Student: What is the target, and where does the nanobody sit?

Tutor: It is the circadian clock protein KaiB from a Chitinophagaceae bacterium. The site is a helix with neighbouring loops and strands. All structures and binding effects here are predictions from modelled interfaces, not measurements.

Student: The target sequence is: MKKKDSDSSSSPVPPPGSARLVLKLYITGSSLNSMRSISNLREICEEHFPGRYSLQVIDVYQQPEVASKEQIVALPLLIKKSPGAERRLIGDMSDRAKVLHVLST

The starting nanobody is: QVKLEESGGGLVQAGGSLRLSCAASGRTFSIGVMGWFRQTPGKERELVAAISWGDGSTHYADSVKGRFTISRDNAKSTVYLQMNSLKPEDTAVYYCAAAGRFSSDDYWGPGTQVTVSS

Folding the sequences together gives this model.
Amino acid sequence: MKKKDSDSSSSPVPPPGSARLVLKLYITGSSLNSMRSISNLREICEEHFPGRYSLQVIDVYQQPEVASKEQIVALPLLIKKSPGAERRLIGDMSDRAKVLHVLST
Amino acid sequence: QVKLEESGGGLVQAGGSLRLSCAASGRTFSIGVMGWFRQTPGKERELVAAISWGDGSTHYADSVKGRFTISRDNAKSTVYLQMNSLKPEDTAVYYCAAAGRFSSDDYWGPGTQVTVSS
């Protein structure tokens, strides 16, 4: 996983090697909701977890075999794989408080 | 309300480069994110790259990572897609798109053909 810098001058984050968010966002590439969800999620992550997350975006039409294992019933779908329990959220990630709750627990 | 116009498509040999431009006009304040999709006949449209209008964060499809770069010029309400190391499989119609920040409004450009010959 790669560290991402979004505000290097004011990052009071824990030392390198702290728990990093491992995130997968499943989208359909034919929908602008997909583009919106990516933008919303990255903005939240850069504001609250700069350098402390990894995000894999998966287009289910382009990689259907990767998506089949997750039993996806609706898109876009955010899955927080770690740390802690796996959490899922469906939608365009526009509810910032709900997204933050998923990411923080 | 928002009009998108692409330019820069054309024919290029494999290994070559092209730069696509997409100028937005109208109520461009309402844009939250812009990006590029591509489509080949008989296949679903693929999101290629996106750039947030807010913080400038970017996204790329795995198939183009390291070869394509999306950028923006805020003063001109324009996004660019620099396409390097082009392959025949990059041949497609490329569509500029914009998604609204405060609404579900979606905007599409008319598309520009990119053809990569071997």
């Amino acid at each position: 996983m790669k560290k991402k810098d979004s505000d290097s001058s004011s990052s009071p984050v824990p030392p390198p090697g702290s728990a990093r968010l491992v995130l997968k966002l499943y989208i359909t590439g034919s929908s602008l909701n997909s583009m919106r969800s990516i933008s919303n999620l990255r903005e939240i992550c850069e504001e609250h977890f700069p350098g402390r997350y990894s995000l894999q975006v998966i287009d289910v039409y382009q990689q259907p075999e990767v998506a089949s294992k997750e039993q996806i019933v609706a898109l876009p779908l955010l899955i927080k794989k770690s740390p802690g329990a796996e959490r899922r959220l469906i939608g365009d990630m526009s509810d910032r408080a709900k997204v933050l709750h998923v990411l923080s627990t | 309300q928002v009009k998108l116009e692409e330019s820069g498509g054309g024919l290029v040999q494999a290994g070559g480069s092209l730069r696509l431009s997409c100028a937005a006009s109208g109520r461009t304040f309402s844009i939250g994110v812009m990006g590029w999709f591509r489509q080949t006949p008989g296949k679903e449209r693929e999101l290629v790259a996106a750039i947030s209008w807010g913080d400038g964060s970017t996204h790329y499809a795995d198939s183009v990572k390291g070869r394509f770069t999306i950028s923006r010029d805020n003063a001109k309400s324009t996004v660019y897609l620099q396409m390097n190391s082009l392959k025949p499989e990059d041949t497609a119609v490329y569509y500029c798109a914009a998604a609204g920040r405060f609404s579900s409004d979606d905007y599409w450009g008319p598309g520009t053909q990119v053809t990569v010959s071997s």

Numbering sequentially along each chain, what touches what?

Tutor: The binder's F37, L47 and A50 pack against target M35, and its A97 and W108 against target L32. In its CDR3 loop, D106 and R101 form salt bridges with target R36 and E43, respectively. This design is our first baseline.

Student: Evaluate G32T, A97Y and S104N together: better binder, worse, or equivalent?

Tutor: Predicted to be far worse, with no reliable pose. G32 in CDR1 and S104 in CDR3 only graze the target. Tyrosine may be too large where A97 meets target L32, but the mutations are not tested separately.

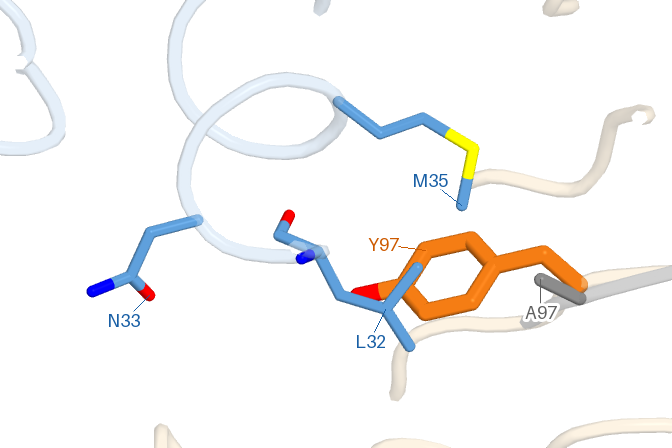
A97Y overlaid on the baseline pose near target L32, N33 and M35, with the old side chain gray, the new orange and target residues blue. In every panel, a dashed line is a polar contact in that particular model; some don't hold up in repeat predictions, and the text doesn't count them.

Student: Can A99Y with G100L be regarded as beneficial?

Tutor: No, it is predicted to be highly detrimental, and no convincing complex forms. In the baseline's CDR3, A99 brushes target L32, M35 and R36, and G100's backbone hydrogen-bonds to that arginine. Added bulk could crowd the helix.

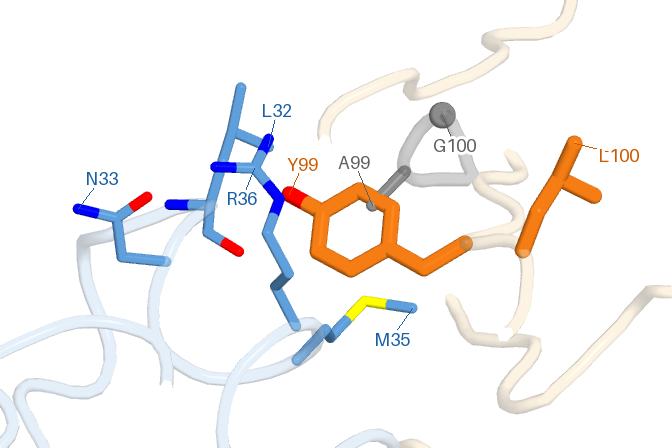
A99Y and G100L near target L32, M35 and R36.

Student: True or false: V33R with R101K strengthens binding.

Tutor: False; predicted binding is much weaker, and the placement uncertain. Lysine could preserve R101's bridge to target E43, but arginine puts a long, charged chain where CDR1's V33 packs on target M35 and S39, a plausible mismatch.

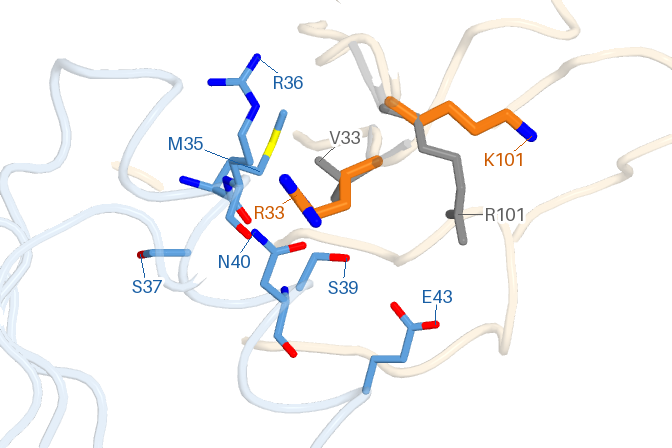
V33R and R101K overlaid on the baseline pose near target M35, S39 and E43.

Student: Does G35Y with A98F compromise recognition?

Tutor: Yes, severely in the model, which finds no dependable pose. Both original residues lie at the edge of target M35, and there may be no room for aromatic rings.

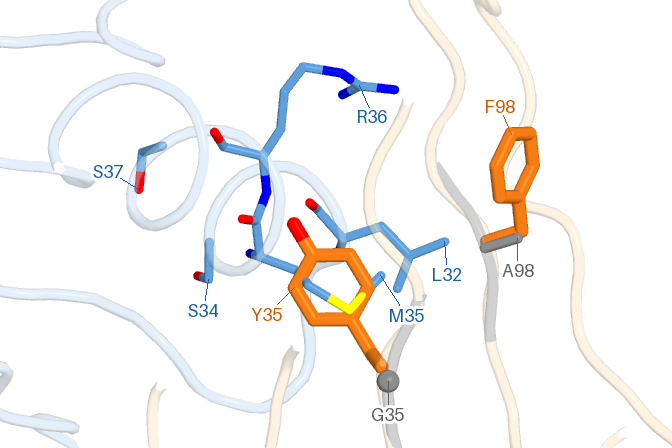
G35Y and A98F overlaid on the baseline pose near target L32, M35 and R36.

Student: Does A99T with Y107V give better affinity than the baseline?

Tutor: Yes, better predicted affinity, so this mutant becomes the baseline. T99 packs against target R36, which alanine only brushed, while binder position 107 still just grazes target L32. Threonine's modest extra size may fill a gap.

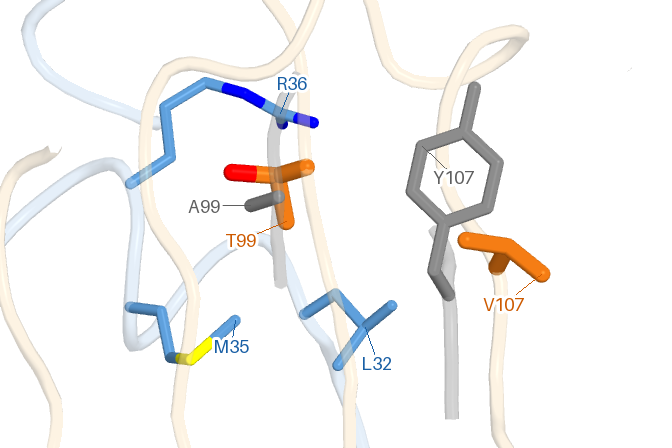
A99T and Y107V near target L32, M35 and R36.

Student: In the model, do S52R, G54S and V107Y tighten or loosen the complex?

Tutor: They tighten the modelled complex, and all carry forward. In CDR2, S52 makes little contact with target S39; arginine hydrogen-bonds to its side chain and backbone and packs on target E43. Its reach probably helps, since S54 makes no lasting contact and the restored Y107 hardly any. Binder S104 also gains a backbone hydrogen bond to target R36.

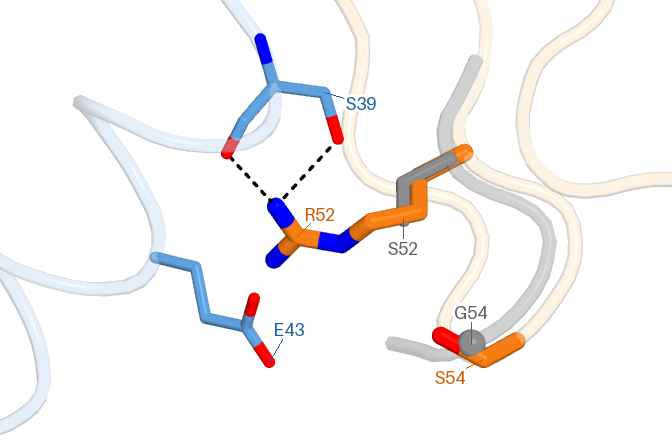
S52R and G54S with target S39 and E43.

Student: Evaluate R52E with S104N: better, worse, or equivalent?

Tutor: Far worse, by prediction. E52 trades the bonds to target S39 for a salt bridge with target R42, and N104 loses the backbone bond to target R36. The pose shifts, separating framework E44 from target Y61. A new salt bridge need not repay what it displaces.

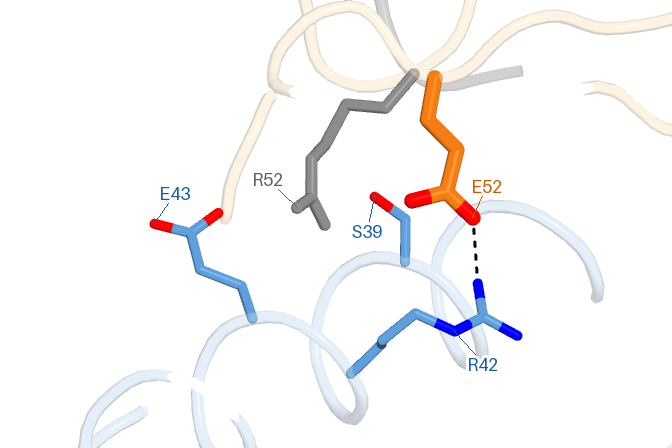
R52E near target S39, R42 and E43.

Student: Can S57N with T99R be regarded as beneficial?

Tutor: No, it is expected to be very detrimental, leaving no credible pose. S57 in CDR2 has no stable contact, whereas T99 rests on target L32 and R36. Arginine there could bring both crowding and charge repulsion.

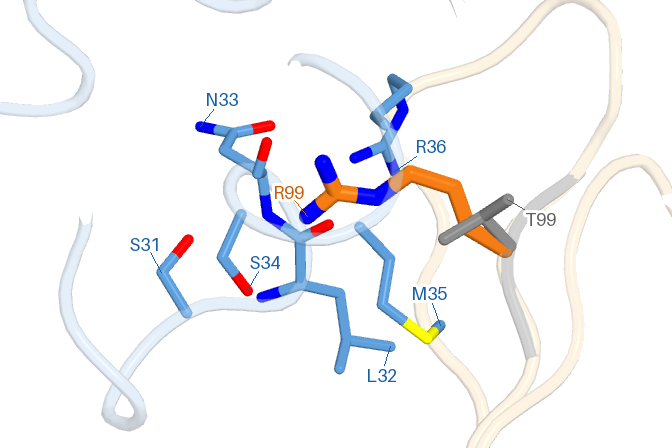
T99R overlaid on the baseline pose near target L32, M35 and R36.

Student: True or false: H59L, A97R and A98M together strengthen binding.

Tutor: False; computed binding is far weaker, with no trustworthy placement. H59 in CDR2 packs on target I38 and V57, while the alanines lie by target L32. Long chains may not fit beside that leucine, though any of the mutations could contribute.

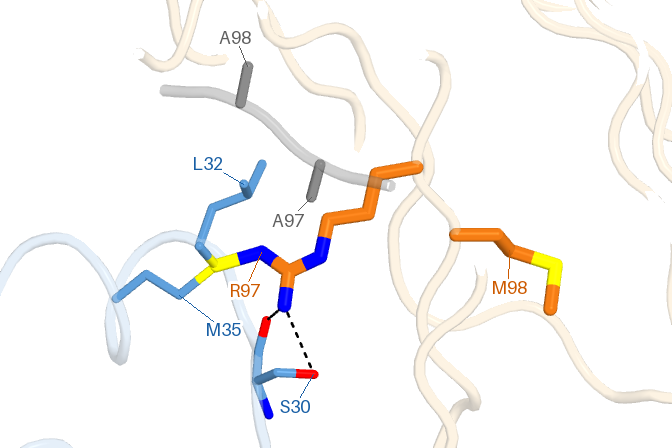
A97R and A98M near target S30, L32 and M35.

Student: Does G100L with F102G compromise recognition?

Tutor: No, predicted recognition improves, making this the baseline. Neither position holds a steady contact before or after, so direct contacts don't explain it. Binder S103 gains a backbone hydrogen bond to target R36, and binder D106 bonds to the backbone of target L32, suggesting that CDR3 settles differently. Leucine's acceptance here casts suspicion on A99Y in the earlier pairing, though the background has changed.

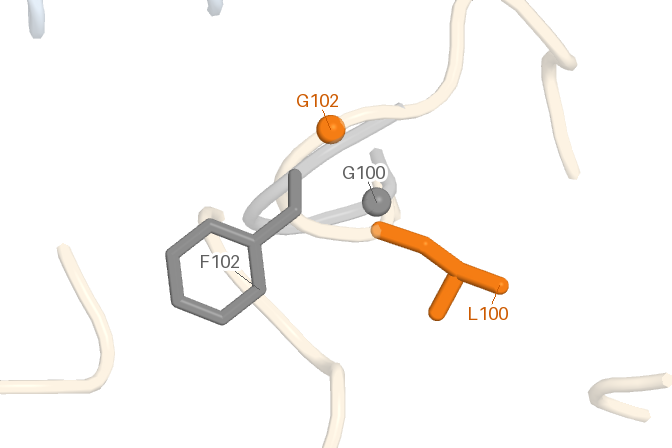
G100L and F102G, with no target residue close enough to draw.

Student: Does M34V with R52Y give better affinity than the baseline?

Tutor: No, much poorer predicted affinity. Y52 packs on target I38, S39 and R42 but lacks arginine's hydrogen bonds, and V34 in CDR1 loses methionine's faint touch on target M35. The binder shifts, giving up framework contacts with target G29, Y61 and Q62.

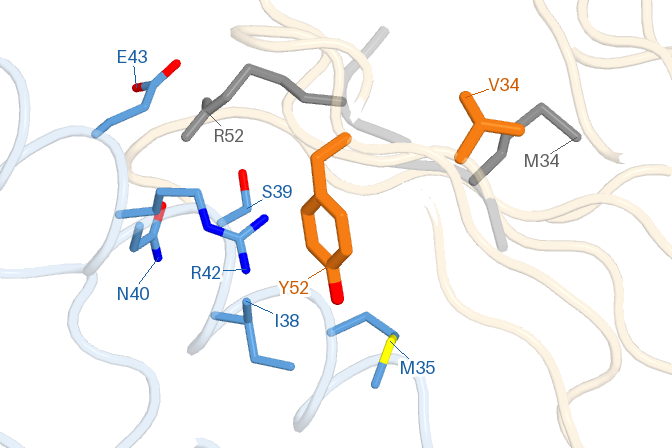
R52Y and M34V near target M35, I38, S39 and R42.

Student: In the model, does R52S with T99A tighten or loosen the complex?

Tutor: It loosens the modelled complex greatly. S52 still bonds to target S39, but loses its backbone and target E43. A99 keeps target R36 but loses target L32, and hydrogen bonds from binder S104 and D106 disappear. At least one of R52 and T99 evidently matters.

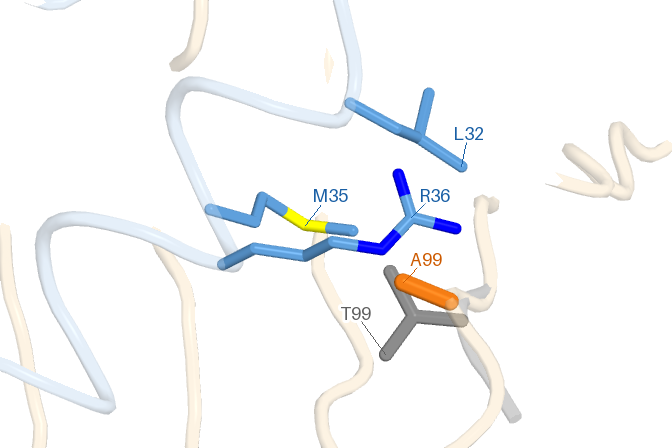
T99A near target L32, M35 and R36.

Student: Evaluate A50G, H59K and A98G: better, worse, or equivalent?

Tutor: Predicted to be much worse. Both glycines lose touch with target M35, and K59 leaves the hydrophobic target I38 and V57 for target S30. The shifted pose brings binder R52 near the like-charged target R42. Even alanine's methyl group may provide useful packing.

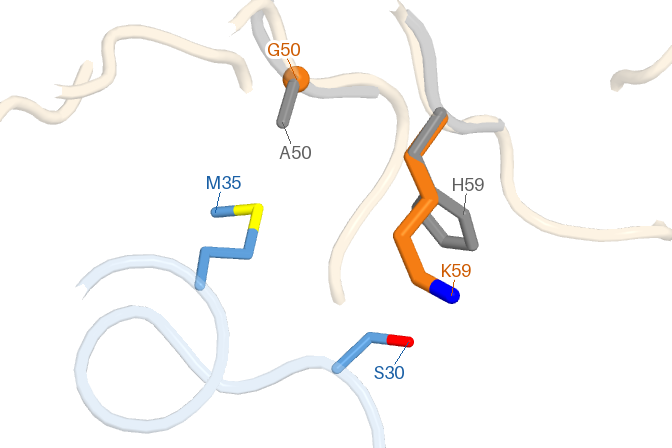
H59K and A50G near target S30 and M35, with the old binder overlaid on the new pose.

Student: Can A50P with D105P be regarded as beneficial?

Tutor: No, the prediction is strongly detrimental, with no clear pose. A50 packs on target M35, and D105's backbone bonds to target R36. Proline restricts the backbone and lacks an amide hydrogen, so either site could be distorted.

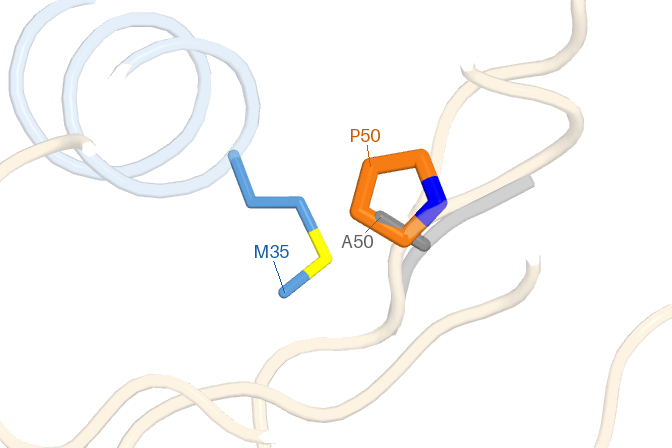
A50P overlaid on the baseline pose near target M35.

Student: True or false: G35Y with S104M strengthens binding.

Tutor: False; expected binding falls sharply, and the pose is unresolved. Tyrosine may again crowd target M35, while methionine could disturb the loop where S104's backbone holds target R36.

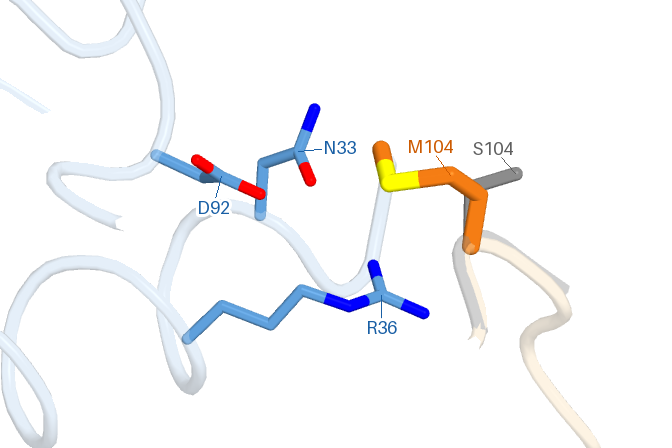
S104M overlaid on the baseline pose near target N33, R36 and D92.

Student: Does S104K with D106L compromise recognition?

Tutor: Yes, heavily in the prediction, with no convincing arrangement. Leucine cannot reproduce D106's salt bridge to target R36 or its side-chain hydrogen bonding, and lysine adds a positive charge that the arginine may repel.

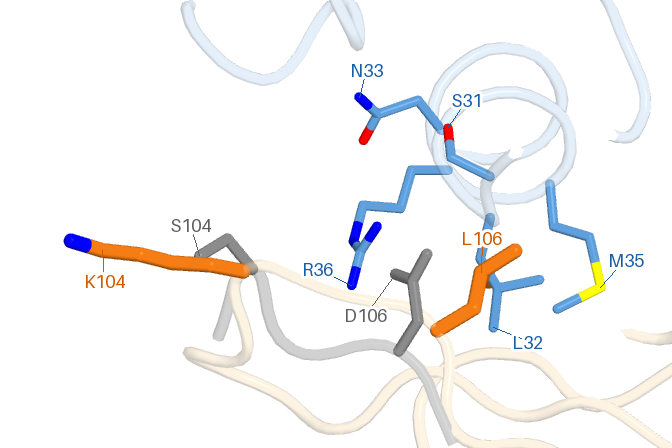
D106L and S104K overlaid on the baseline pose near target L32, N33 and R36.

Student: Does D105W with D106A give better affinity than the baseline?

Tutor: No, far poorer predicted affinity, and no reliable complex. Both aspartates bond to target R36, D105 through its backbone. Removing their negative charges probably costs that grip, and tryptophan's bulk may add strain.

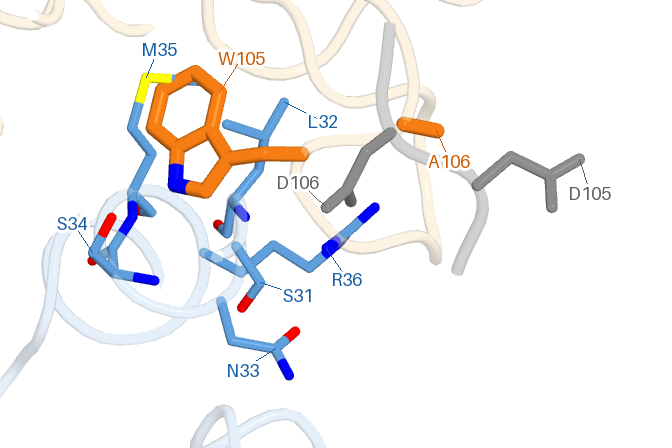
D105W and D106A overlaid on the baseline pose near target L32, N33 and R36.

Student: Which design comes out best?

Tutor: The one carrying S52R, G54S, A99T, G100L and F102G. It is predicted to bind far better than the start, with a confidently modelled interface.

Its sequence is: QVKLEESGGGLVQAGGSLRLSCAASGRTFSIGVMGWFRQTPGKERELVAAIRWSDGSTHYADSVKGRFTISRDNAKSTVYLQMNSLKPEDTAVYYCAATLRGSSDDYWGPGTQVTVSS

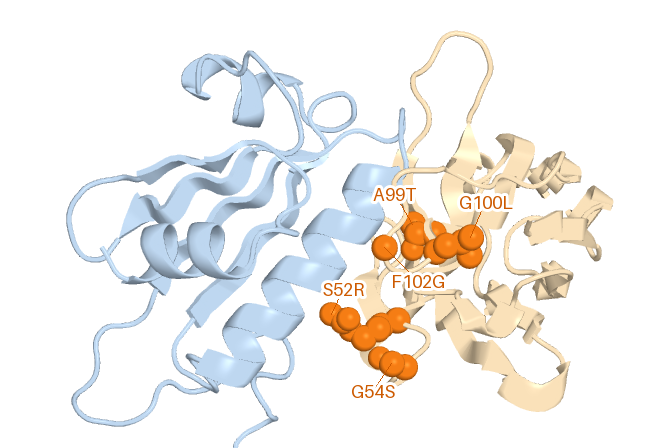
The final complex, with the target pale blue, the binder pale orange and side chains that differ from the start as orange spheres.

Student: So what does this target want from a binder?

Tutor: The predictions favor hydrophobic packing on target L32 and M35, supplied by binder V33, F37, L47, A50, A97 and W108, with small residues at binder positions 35, 50 and 97 to 99. Target R36 suits an acidic partner, binder D106, supported by T99 and backbone bonds from binder residues 103 to 105. Target S39 and E43 suit a long hydrogen-bond donor, binder R52. Binder H59 covers target I38 and V57, while framework residues 44 to 46 hold target G29, Y61 and Q62.

The predictions disfavor mutants that put bulk beside target L32 and M35, add positive charge near target R36, introduce proline at the interface, or replace binder R52 or D106. Since the mutations come in groups, each single-position preference remains an inference.